# Fitting nanobody loops to a helix and sheet on a Bacillota protein

An aspartate projects from a helix at this site, placing a negative charge right beside a hydrophobic patch. The target is a large polyvalent protein associated domain-containing protein from Bacillota, possibly a single domain of it, and the binder is a nanobody. All structures and binding outcomes here are computed, and none has been checked by experiment.

Target sequence: MMELKIASRTCRDQTGEPRTFHYALTVDTVETDTFCCENYGVRVWEDHGEDETIPGITTSASRIDELMTLLVDNRVGPAGLRDVVEDWL

Starting nanobody: QVQLQESGGGLVQPGGSLRLSCAASGFTKIFDVMSWVRQAPGEGREWVSDIRHGDEKIFYADSVKGRFTIARDNVKNTLYLLMDSLKSDDTAVYYCARGKLNFRDLRPEYDHWGQGTQVTVSS

In silico complex, binder last:
């Protein structure tokens, strides 16, 4: 599995405290007898905090670009990651 | 559809300055990258500078570091190249290009090119 950190974003939580989230693409190679492809996932984490990874979401580069853009633009944190990905699918 | 339109080229004396502009819609995805690439007469294309959308990192070729500045205005969807201390070997057609970062090596794979704008540096 390869991991590429793509972005970091800071927002305020409900108490006004700053939170910084980090976003990474995960890449796994999937091989069968007939082909080899890359399977993309996401990782979202906070320094000294929660860290959530959902591997193998799609093999489409354009779809994972759209998902990562959604996550980063909306400042989705690790705790909300699974719900957002499930609703997006 | 992405459309790229360069402007701002011209004739300038050595030591002079120019600002190139590139109208570029659709620069909104995390893996989007915009670049300036130039081509001198009889030469291959030479990469000049990149700016990434997602992490906002900026890179320059060694030949232009300290003299050129890439910038973008996301409200106007415009990419700029501010060129200072121009030399005769900066003479080229300057293209703006858009692409995606390759996931394996983070190198741009360009999918759209502008028509180019001529920059001529001569005394």
């Amino acid at each position: 599995m390869m991991e590429l950190k793509i972005a970091s974003r800071t927002c305020r939580d409900q108490t006004g405290e700053p939170r910084t989230f980090h976003y990474a693409l995960t890449v796994d190679t999937v091989e069968t007898d007939t082909f080899c492809c890359e399977n993309y996932g996401v990782r979202v984490w906070e320094d000294h905090g929660e860290d959530e990874t959902i591997p193998g979401i799609t093999t489409s580069a354009s779809r994972i670009d759209e998902l990562m853009t959604l996550l980063v633009d909306n400042r989705v944190g690790p705790a909300g990651l699974r719900d957002v990905v499930e609703d997006w699918l | 559809q992405v459309q790229l339109q360069e402007s701002g080229g011209g004739l300038v004396q050595p030591g002079g300055s120019l600002r190139l502009s590139c109208a570029a819609s659709g620069f909104t995805k995390i893996f989007d990258v915009m670049s300036w690439v130039r081509q001198a007469p009889g030469e291959g294309r030479e990469w000049v500078s990149d700016i990434r959308h997602g992490d906002e990192k900026i890179f320059y070729a060694d030949s232009v570091k300290g003299r050129f500045t890439i910038a973008r205005d996301n409200v106007k969807n415009t990419l700029y190249l501010l060129m200072d201390s121009l030399k005769s070997d900066d003479t080229a057609v300057y293209y703006c290009a858009r692409g995606k970062l390759n996931f394996r090596d983070l190198r741009p794979e360009y999918d759209h090119w502008g028509q180019g704008t001529q920059v001529t540096v001569s005394s």

Numbering is sequential along each chain and follows no antibody scheme. The aspartate is target D65. In the starting model it hydrogen-bonds to the backbone of binder I30 and F31 in CDR1, forms a salt bridge with K100 in CDR3, and lies near the like charge of binder D32. CDR2 reaches target R9 on a strand, while CDR3 covers the area around target L4, L25 and Y40.

Each trial makes its replacements in the baseline, meaning the best nanobody so far, and is compared with it.

## 1. K29L

K29L is predicted to improve binding and joins the baseline. The CDR1 lysine rests against target T69, whereas leucine touches both D65 and T69. A compact nonpolar side chain may suit this helix surface better, even though binder F31 loses target M68 and binder F103 loses target A61 and I64.

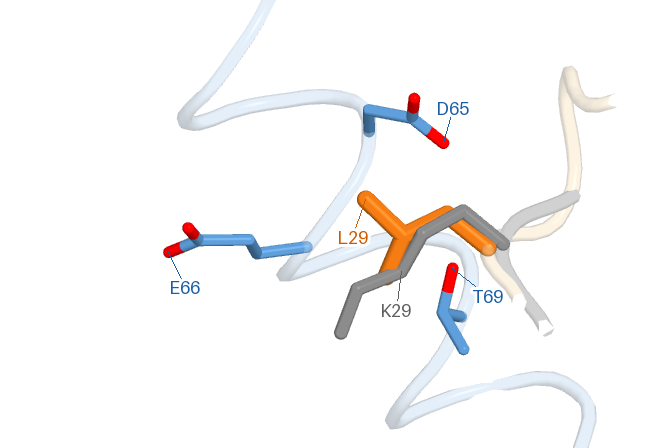
K29L beside target D65, E66 and T69, with the old side chain gray, the new one orange and target residues blue. Only one of the repeated predictions is pictured each time, with dashes for its possible hydrogen bonds; a bond that most other predictions lack is treated as absent in the text.

## 2. F27V, H53R and F103L

The calculation favors F27V, H53R and F103L together, and all are carried forward. In CDR2, histidine only grazes target R9, while arginine forms a salt bridge with target D73 despite lying near R9's positive charge. Leucine 103 keeps phenylalanine's contacts with target L25 and Y40, and CDR1 position 27 has no lasting contact either way. Binder F31 and R104 also gain packing against target I64 and E38, respectively. The new salt bridge is a plausible contributor, but its effect is not isolated.

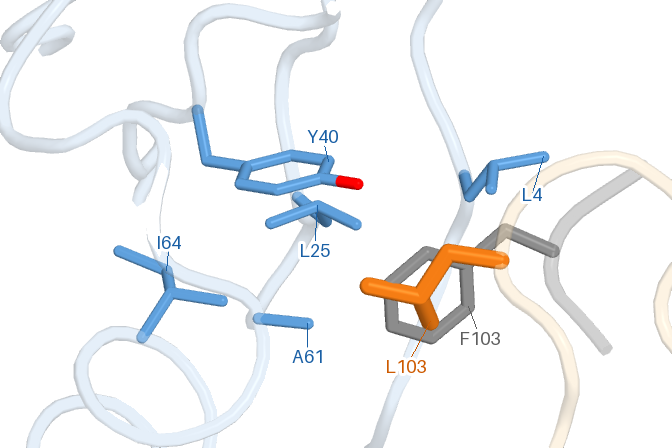
F103L among target L4, L25, Y40, A61 and I64.

## 3. G54I and R104A

With G54I and R104A, the nanobody is predicted to bind more tightly, so this becomes the baseline. Position 54 trades glycine's backbone hydrogen bond to target R9 for hydrophobic contact with target I6. Binder R53 takes up a backbone bond to R9, and binder D55 settles against target A7.

In CDR3, alanine gives up arginine's packing and salt bridge with target E38 and only brushes target L4. A better-seated CDR2 may outweigh that loss, though either replacement could be responsible.

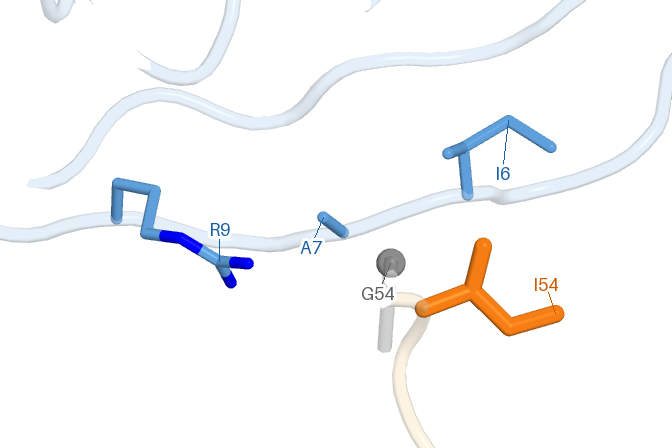
G54I next to target I6, A7 and R9.

## 4. L29I, I30L and L103T

Combining L29I, I30L and L103T is predicted to be severely damaging. In the baseline, L29 and I30 fit along the target helix between D65 and V72, and L103 meets target L25, Y40 and A61. The variant cannot be placed reliably, so its contacts are unknown. Altered branching in CDR1 could spoil the fit, as could a polar threonine on the hydrophobic patch.

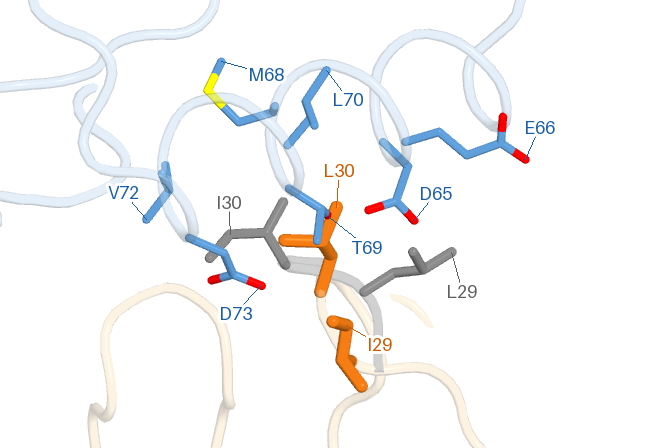
L29I and I30L, overlaid on the baseline pose, near target D65, M68, T69 and V72.

## 5. I30V and I54V

The pair I30V and I54V is predicted to impair binding greatly. Each shortens a side chain by one carbon. Valine 30 keeps the backbone bonds to target D65 and T69 but no longer reaches V72. Valine 54 still touches target I6, while binder R53 loses its backbone bond to target R9. Isoleucine's extra reach seems to matter at one or both positions.

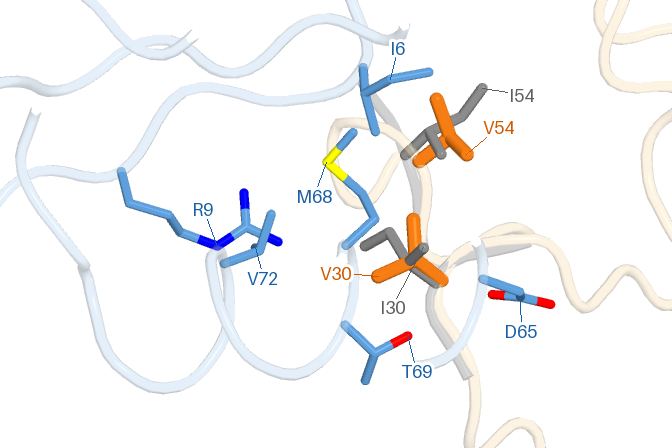
I30V and I54V with target I6, R9, M68, T69 and V72.

## 6. T28R, I30F and I54L

T28R, I30F and I54L are strongly disfavored by the calculation. Baseline T28 only skims target T69, whereas I30 sits against the helix and I54 against target I6. No dependable arrangement emerges for the variant. Crowding by the phenylalanine ring is one possible cause, inseparable here from the other replacements.

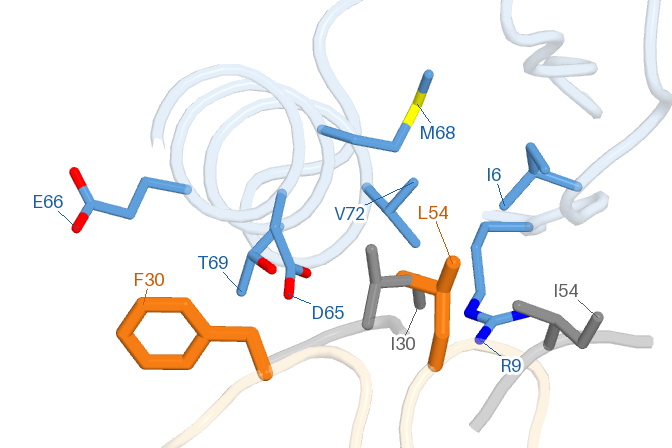
I30F and I54L, superimposed on the baseline pose, near target I6, R9, M68 and V72.

## 7. F31Y and I54M

A variant carrying F31Y and I54M is predicted to bind far more weakly. Binder F31 ordinarily contacts target I6, D65 and M68, sharing I6 with binder I54. The new complex is too uncertain to interpret. Tyrosine may push a hydroxyl into nonpolar surroundings, and flexible methionine may fit less snugly than isoleucine.

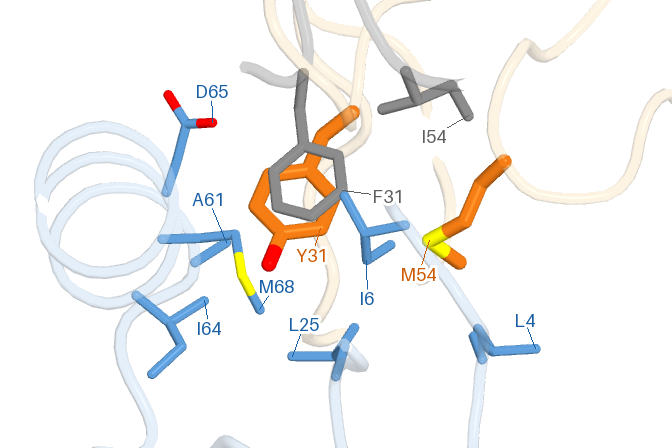
F31Y and I54M amid target I6, L25, I64, D65 and M68.

## 8. I30P

On its own, I30P is predicted to be very harmful. Isoleucine contacts target M68, T69 and V72 while its backbone bonds to D65 and T69. Proline lacks an amide hydrogen and restricts the loop's shape, which could explain why the variant finds no convincing position on the target.

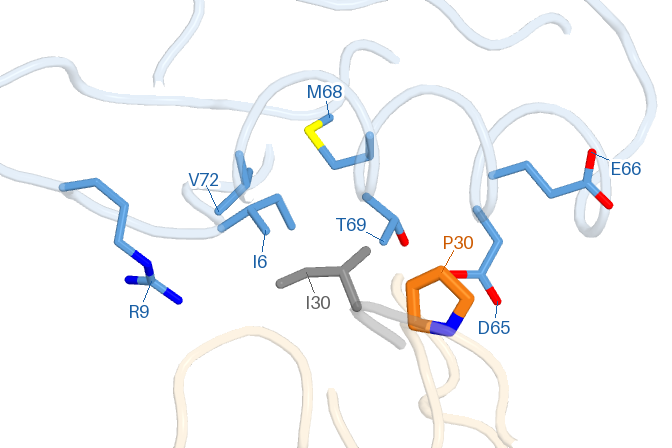
I30P, placed on the baseline pose, facing target D65, M68, T69 and V72.

## 9. R53Y, I54V and D55Q

Together, R53Y, I54V and D55Q are predicted to impair binding. Tyrosine loses arginine's links to target R9 and D73, while valine stays against target I6. Glutamine keeps the backbone pairing with I6 and bonds to the backbone of target K5, but drops aspartate's contacts with A7, S8 and R9. A new salt bridge from binder E56 to target R9 apparently does not make up for the losses.

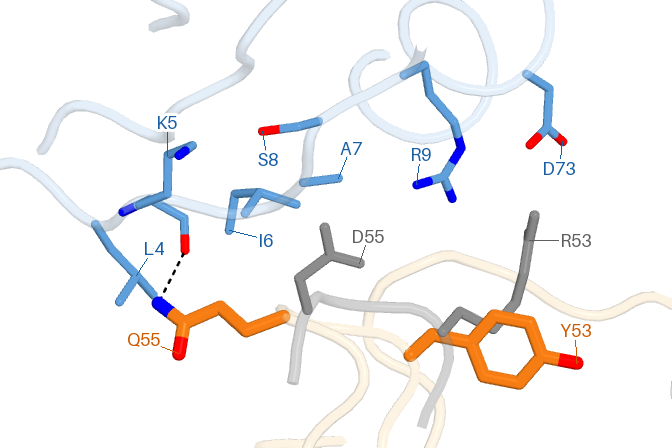
R53Y and D55Q near target K5, I6, A7, S8, R9 and D73.

## 10. L29S, D55G and L103V

The calculation heavily disfavors L29S, D55G and L103V. Serine swaps leucine's helix packing for a hydrogen bond to target D65, and binder I30 and F31 lose their backbone bonds to that aspartate. Glycine 55 retains only a glancing contact with target I6. Valine 103 keeps target Y40 and A61 and exchanges L25 for I64. The loosening of CDR1 and CDR2 looks the likelier cause.

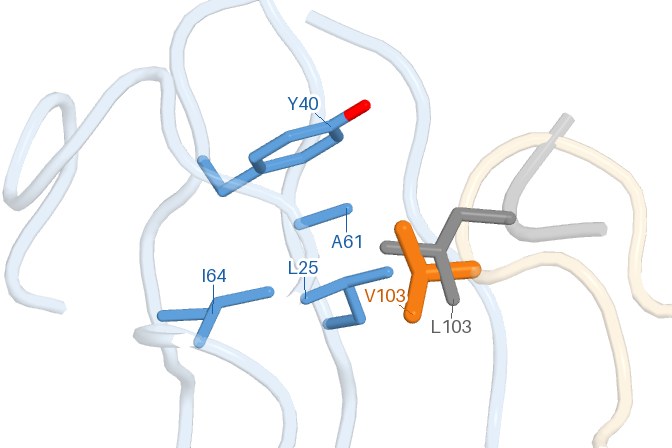
L103V against target L25, Y40, A61 and I64.

## 11. F31W

F31W is predicted to be highly damaging. Phenylalanine lies between target I6 on the strand and D65 and M68 on the helix. With tryptophan, the model gives no trustworthy placement, suggesting that this space cannot take the larger ring system.

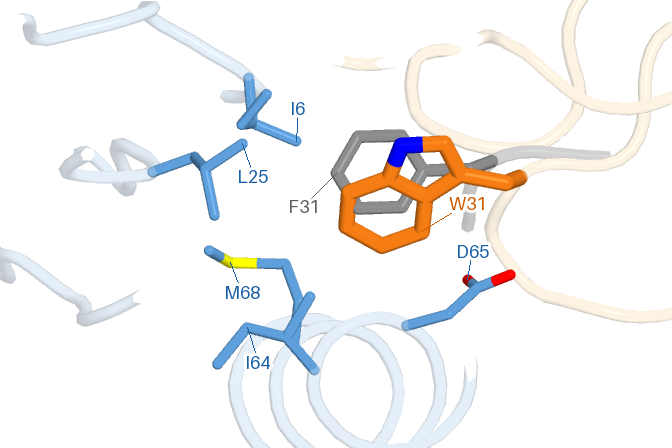
F31W, overlaid on the baseline pose, among target I6, L25, I64, D65 and M68.

## 12. L103I

The L103I variant is predicted to bind more weakly. Isoleucine touches target L25, Y40 and A61 just as leucine does, so the local contacts do not explain the result. Elsewhere, binder F31 loses target M68 and binder R53 loses its backbone bond to target R9, perhaps reflecting a small adjustment across the interface.

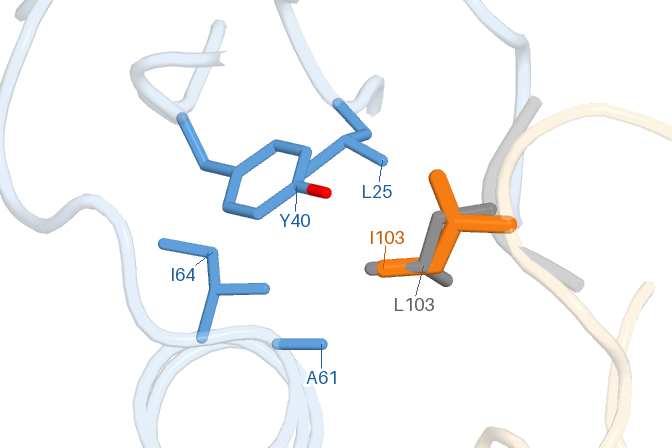
L103I beside target L25, Y40, A61 and I64.

## 13. D55M

D55M is predicted to be harmful. Methionine preserves the backbone pairing with target I6 and lies along K5, I6 and A7. It cannot reproduce aspartate's hydrogen bond to the target S8 backbone or its salt bridge with R9, and binder R53 also loses its bond to R9. Nonpolar contact appears a poor substitute for this polar network.

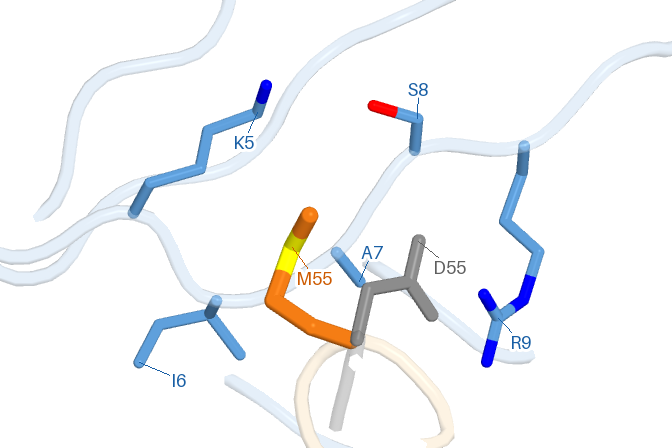
D55M along target K5, I6, A7, S8 and R9.

## 14. T28S and L103V

T28S with L103V is predicted to be tolerated, with essentially no change, so the baseline stays. Serine, like threonine, only grazes target T69. Valine keeps target Y40 and A61 but loses L25, and binder F31 loses target M68. This suggests that valine is not the main problem in trial 10, and that branching near the backbone cannot alone explain trial 12.

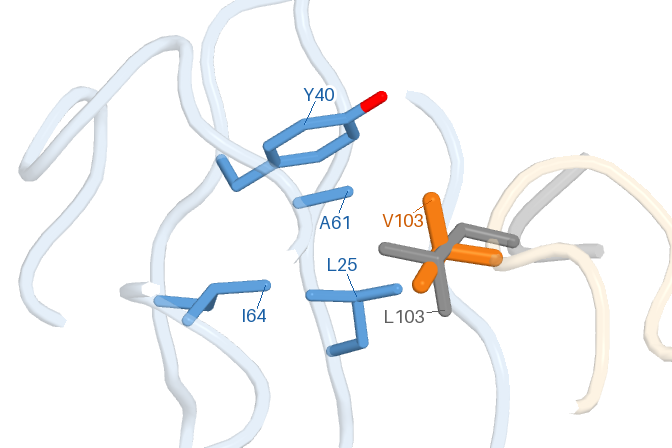
L103V with target L25, Y40, A61 and I64 around it.

## 15. R53S, D55G and L106G

Much weaker binding is predicted for R53S, D55G and L106G combined. They remove the side chains that form salt bridges with target D73 and R9, along with the CDR3 leucine that covers target L4. The added glycines may also loosen the loops. The variant has no reliable docking position, and the losses cannot be weighed separately.

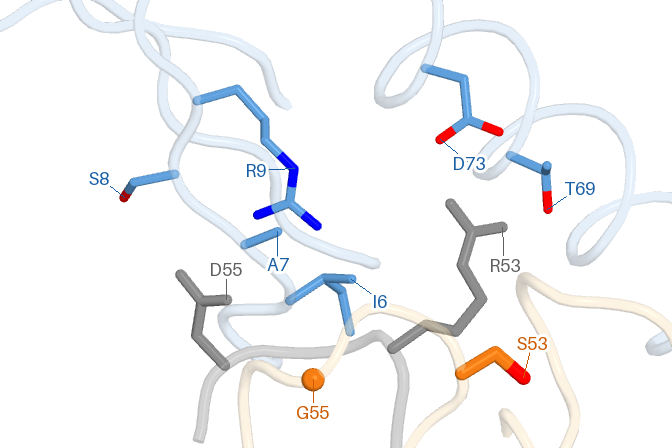
R53S and D55G, set onto the baseline pose, near target I6, S8, R9 and D73.

## 16. R53N and L103M

R53N plus L103M is strongly disfavored by the calculation. Asparagine is neutral and shorter than arginine, so it cannot keep the salt bridge to target D73. Methionine brings a longer, more flexible chain where leucine meets target L25, Y40 and A61. Either could hurt, and the modeled complex is too uncertain to say more.

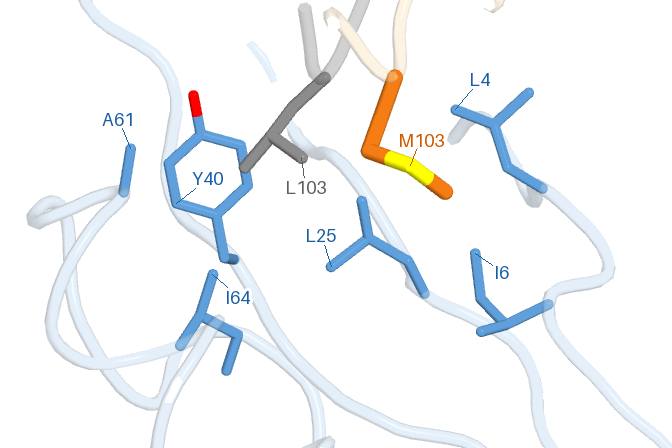
L103M, superimposed on the baseline pose, by target L4, L25, Y40 and A61.

## 17. L103R

L103R is predicted to impair binding severely. It puts a long, charged side chain where leucine rests on target L25, Y40 and A61, and no credible bound arrangement results. Both the extra length and the cost of burying a charge are plausible reasons.

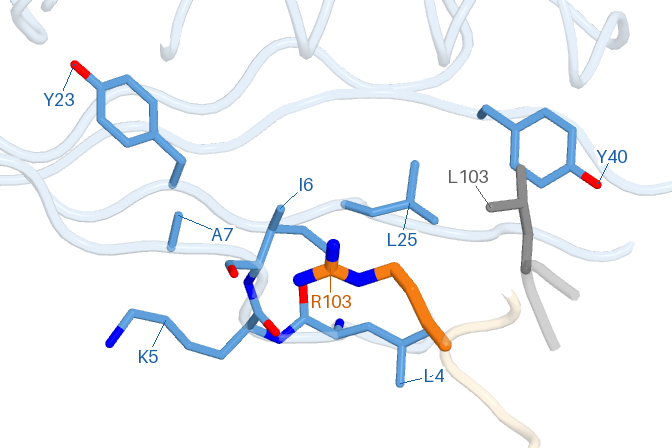
L103R, placed on the baseline pose, near target L4, I6, Y23, L25 and Y40.

## 18. D55P

With D55P, the nanobody is predicted to bind more weakly. Aspartate engages the target strand from I6 to R9, whereas proline, lacking both a carboxylate and an amide hydrogen, makes no lasting contact. The whole binder shifts: its T28 and L29 make new interactions with target D65, its I30 leaves target T69 and gains I6, and its F31 loses I6. The strand pairing may therefore help set the binder's orientation.

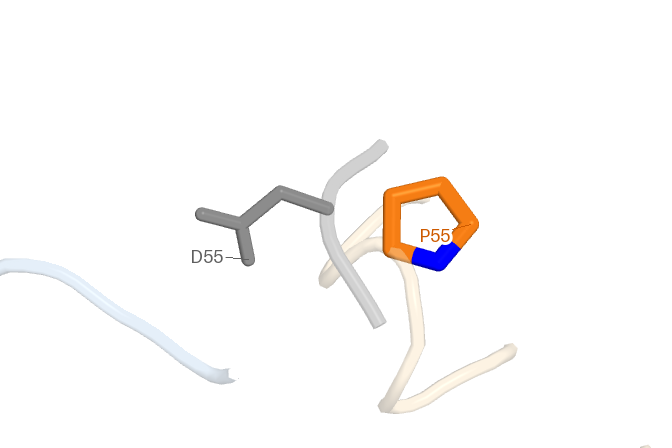
D55P with the old binder laid onto the new pose, and no target residue near enough to be drawn.

## The preferred design and what the target wants

The best design overall is the baseline from trial 3, carrying F27V, K29L, H53R, G54I, F103L and R104A. It is predicted to bind far more tightly than the start, and its interface is modeled with confidence.

Final nanobody: QVQLQESGGGLVQPGGSLRLSCAASGVTLIFDVMSWVRQAPGEGREWVSDIRRIDEKIFYADSVKGRFTIARDNVKNTLYLLMDSLKSDDTAVYYCARGKLNLADLRPEYDHWGQGTQVTVSS

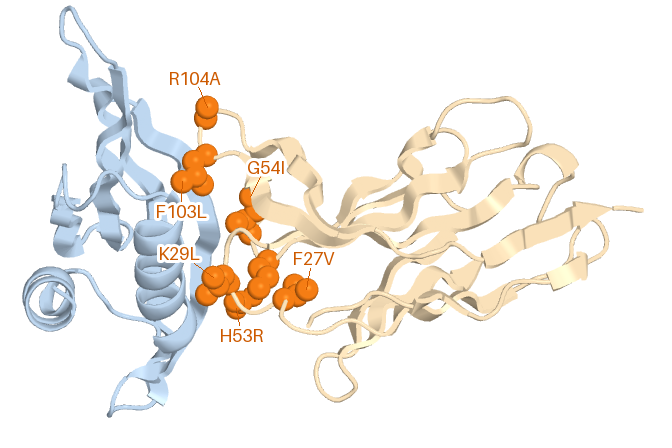
The final complex, with the target pale blue, the binder pale orange and side chains that differ from the start as orange spheres.

Against the target helix, the predictions favor a closely fitted hydrophobic CDR1 made of L29, I30 and F31. Target D65 is met by that loop's backbone and by the positive charge of binder K100. Proline at 30 and tryptophan at 31 are each strongly disfavored, and every combination that alters either position also fares badly.

In CDR2, they favor arginine at 53 for target D73, isoleucine at 54 for target I6, and aspartate at 55 for the strand backbone and R9. The case for aspartate is the most direct, since positions 53 and 54 change only in combinations. Avoid trading its polar contacts for nonpolar bulk or breaking its backbone pairing.

In CDR3, binder L106 covers target L4, and the predictions favor a modest aliphatic side chain at 103 facing target Y40 and A61. Leucine suits it and valine appears tolerated, while isoleucine and especially arginine are best avoided.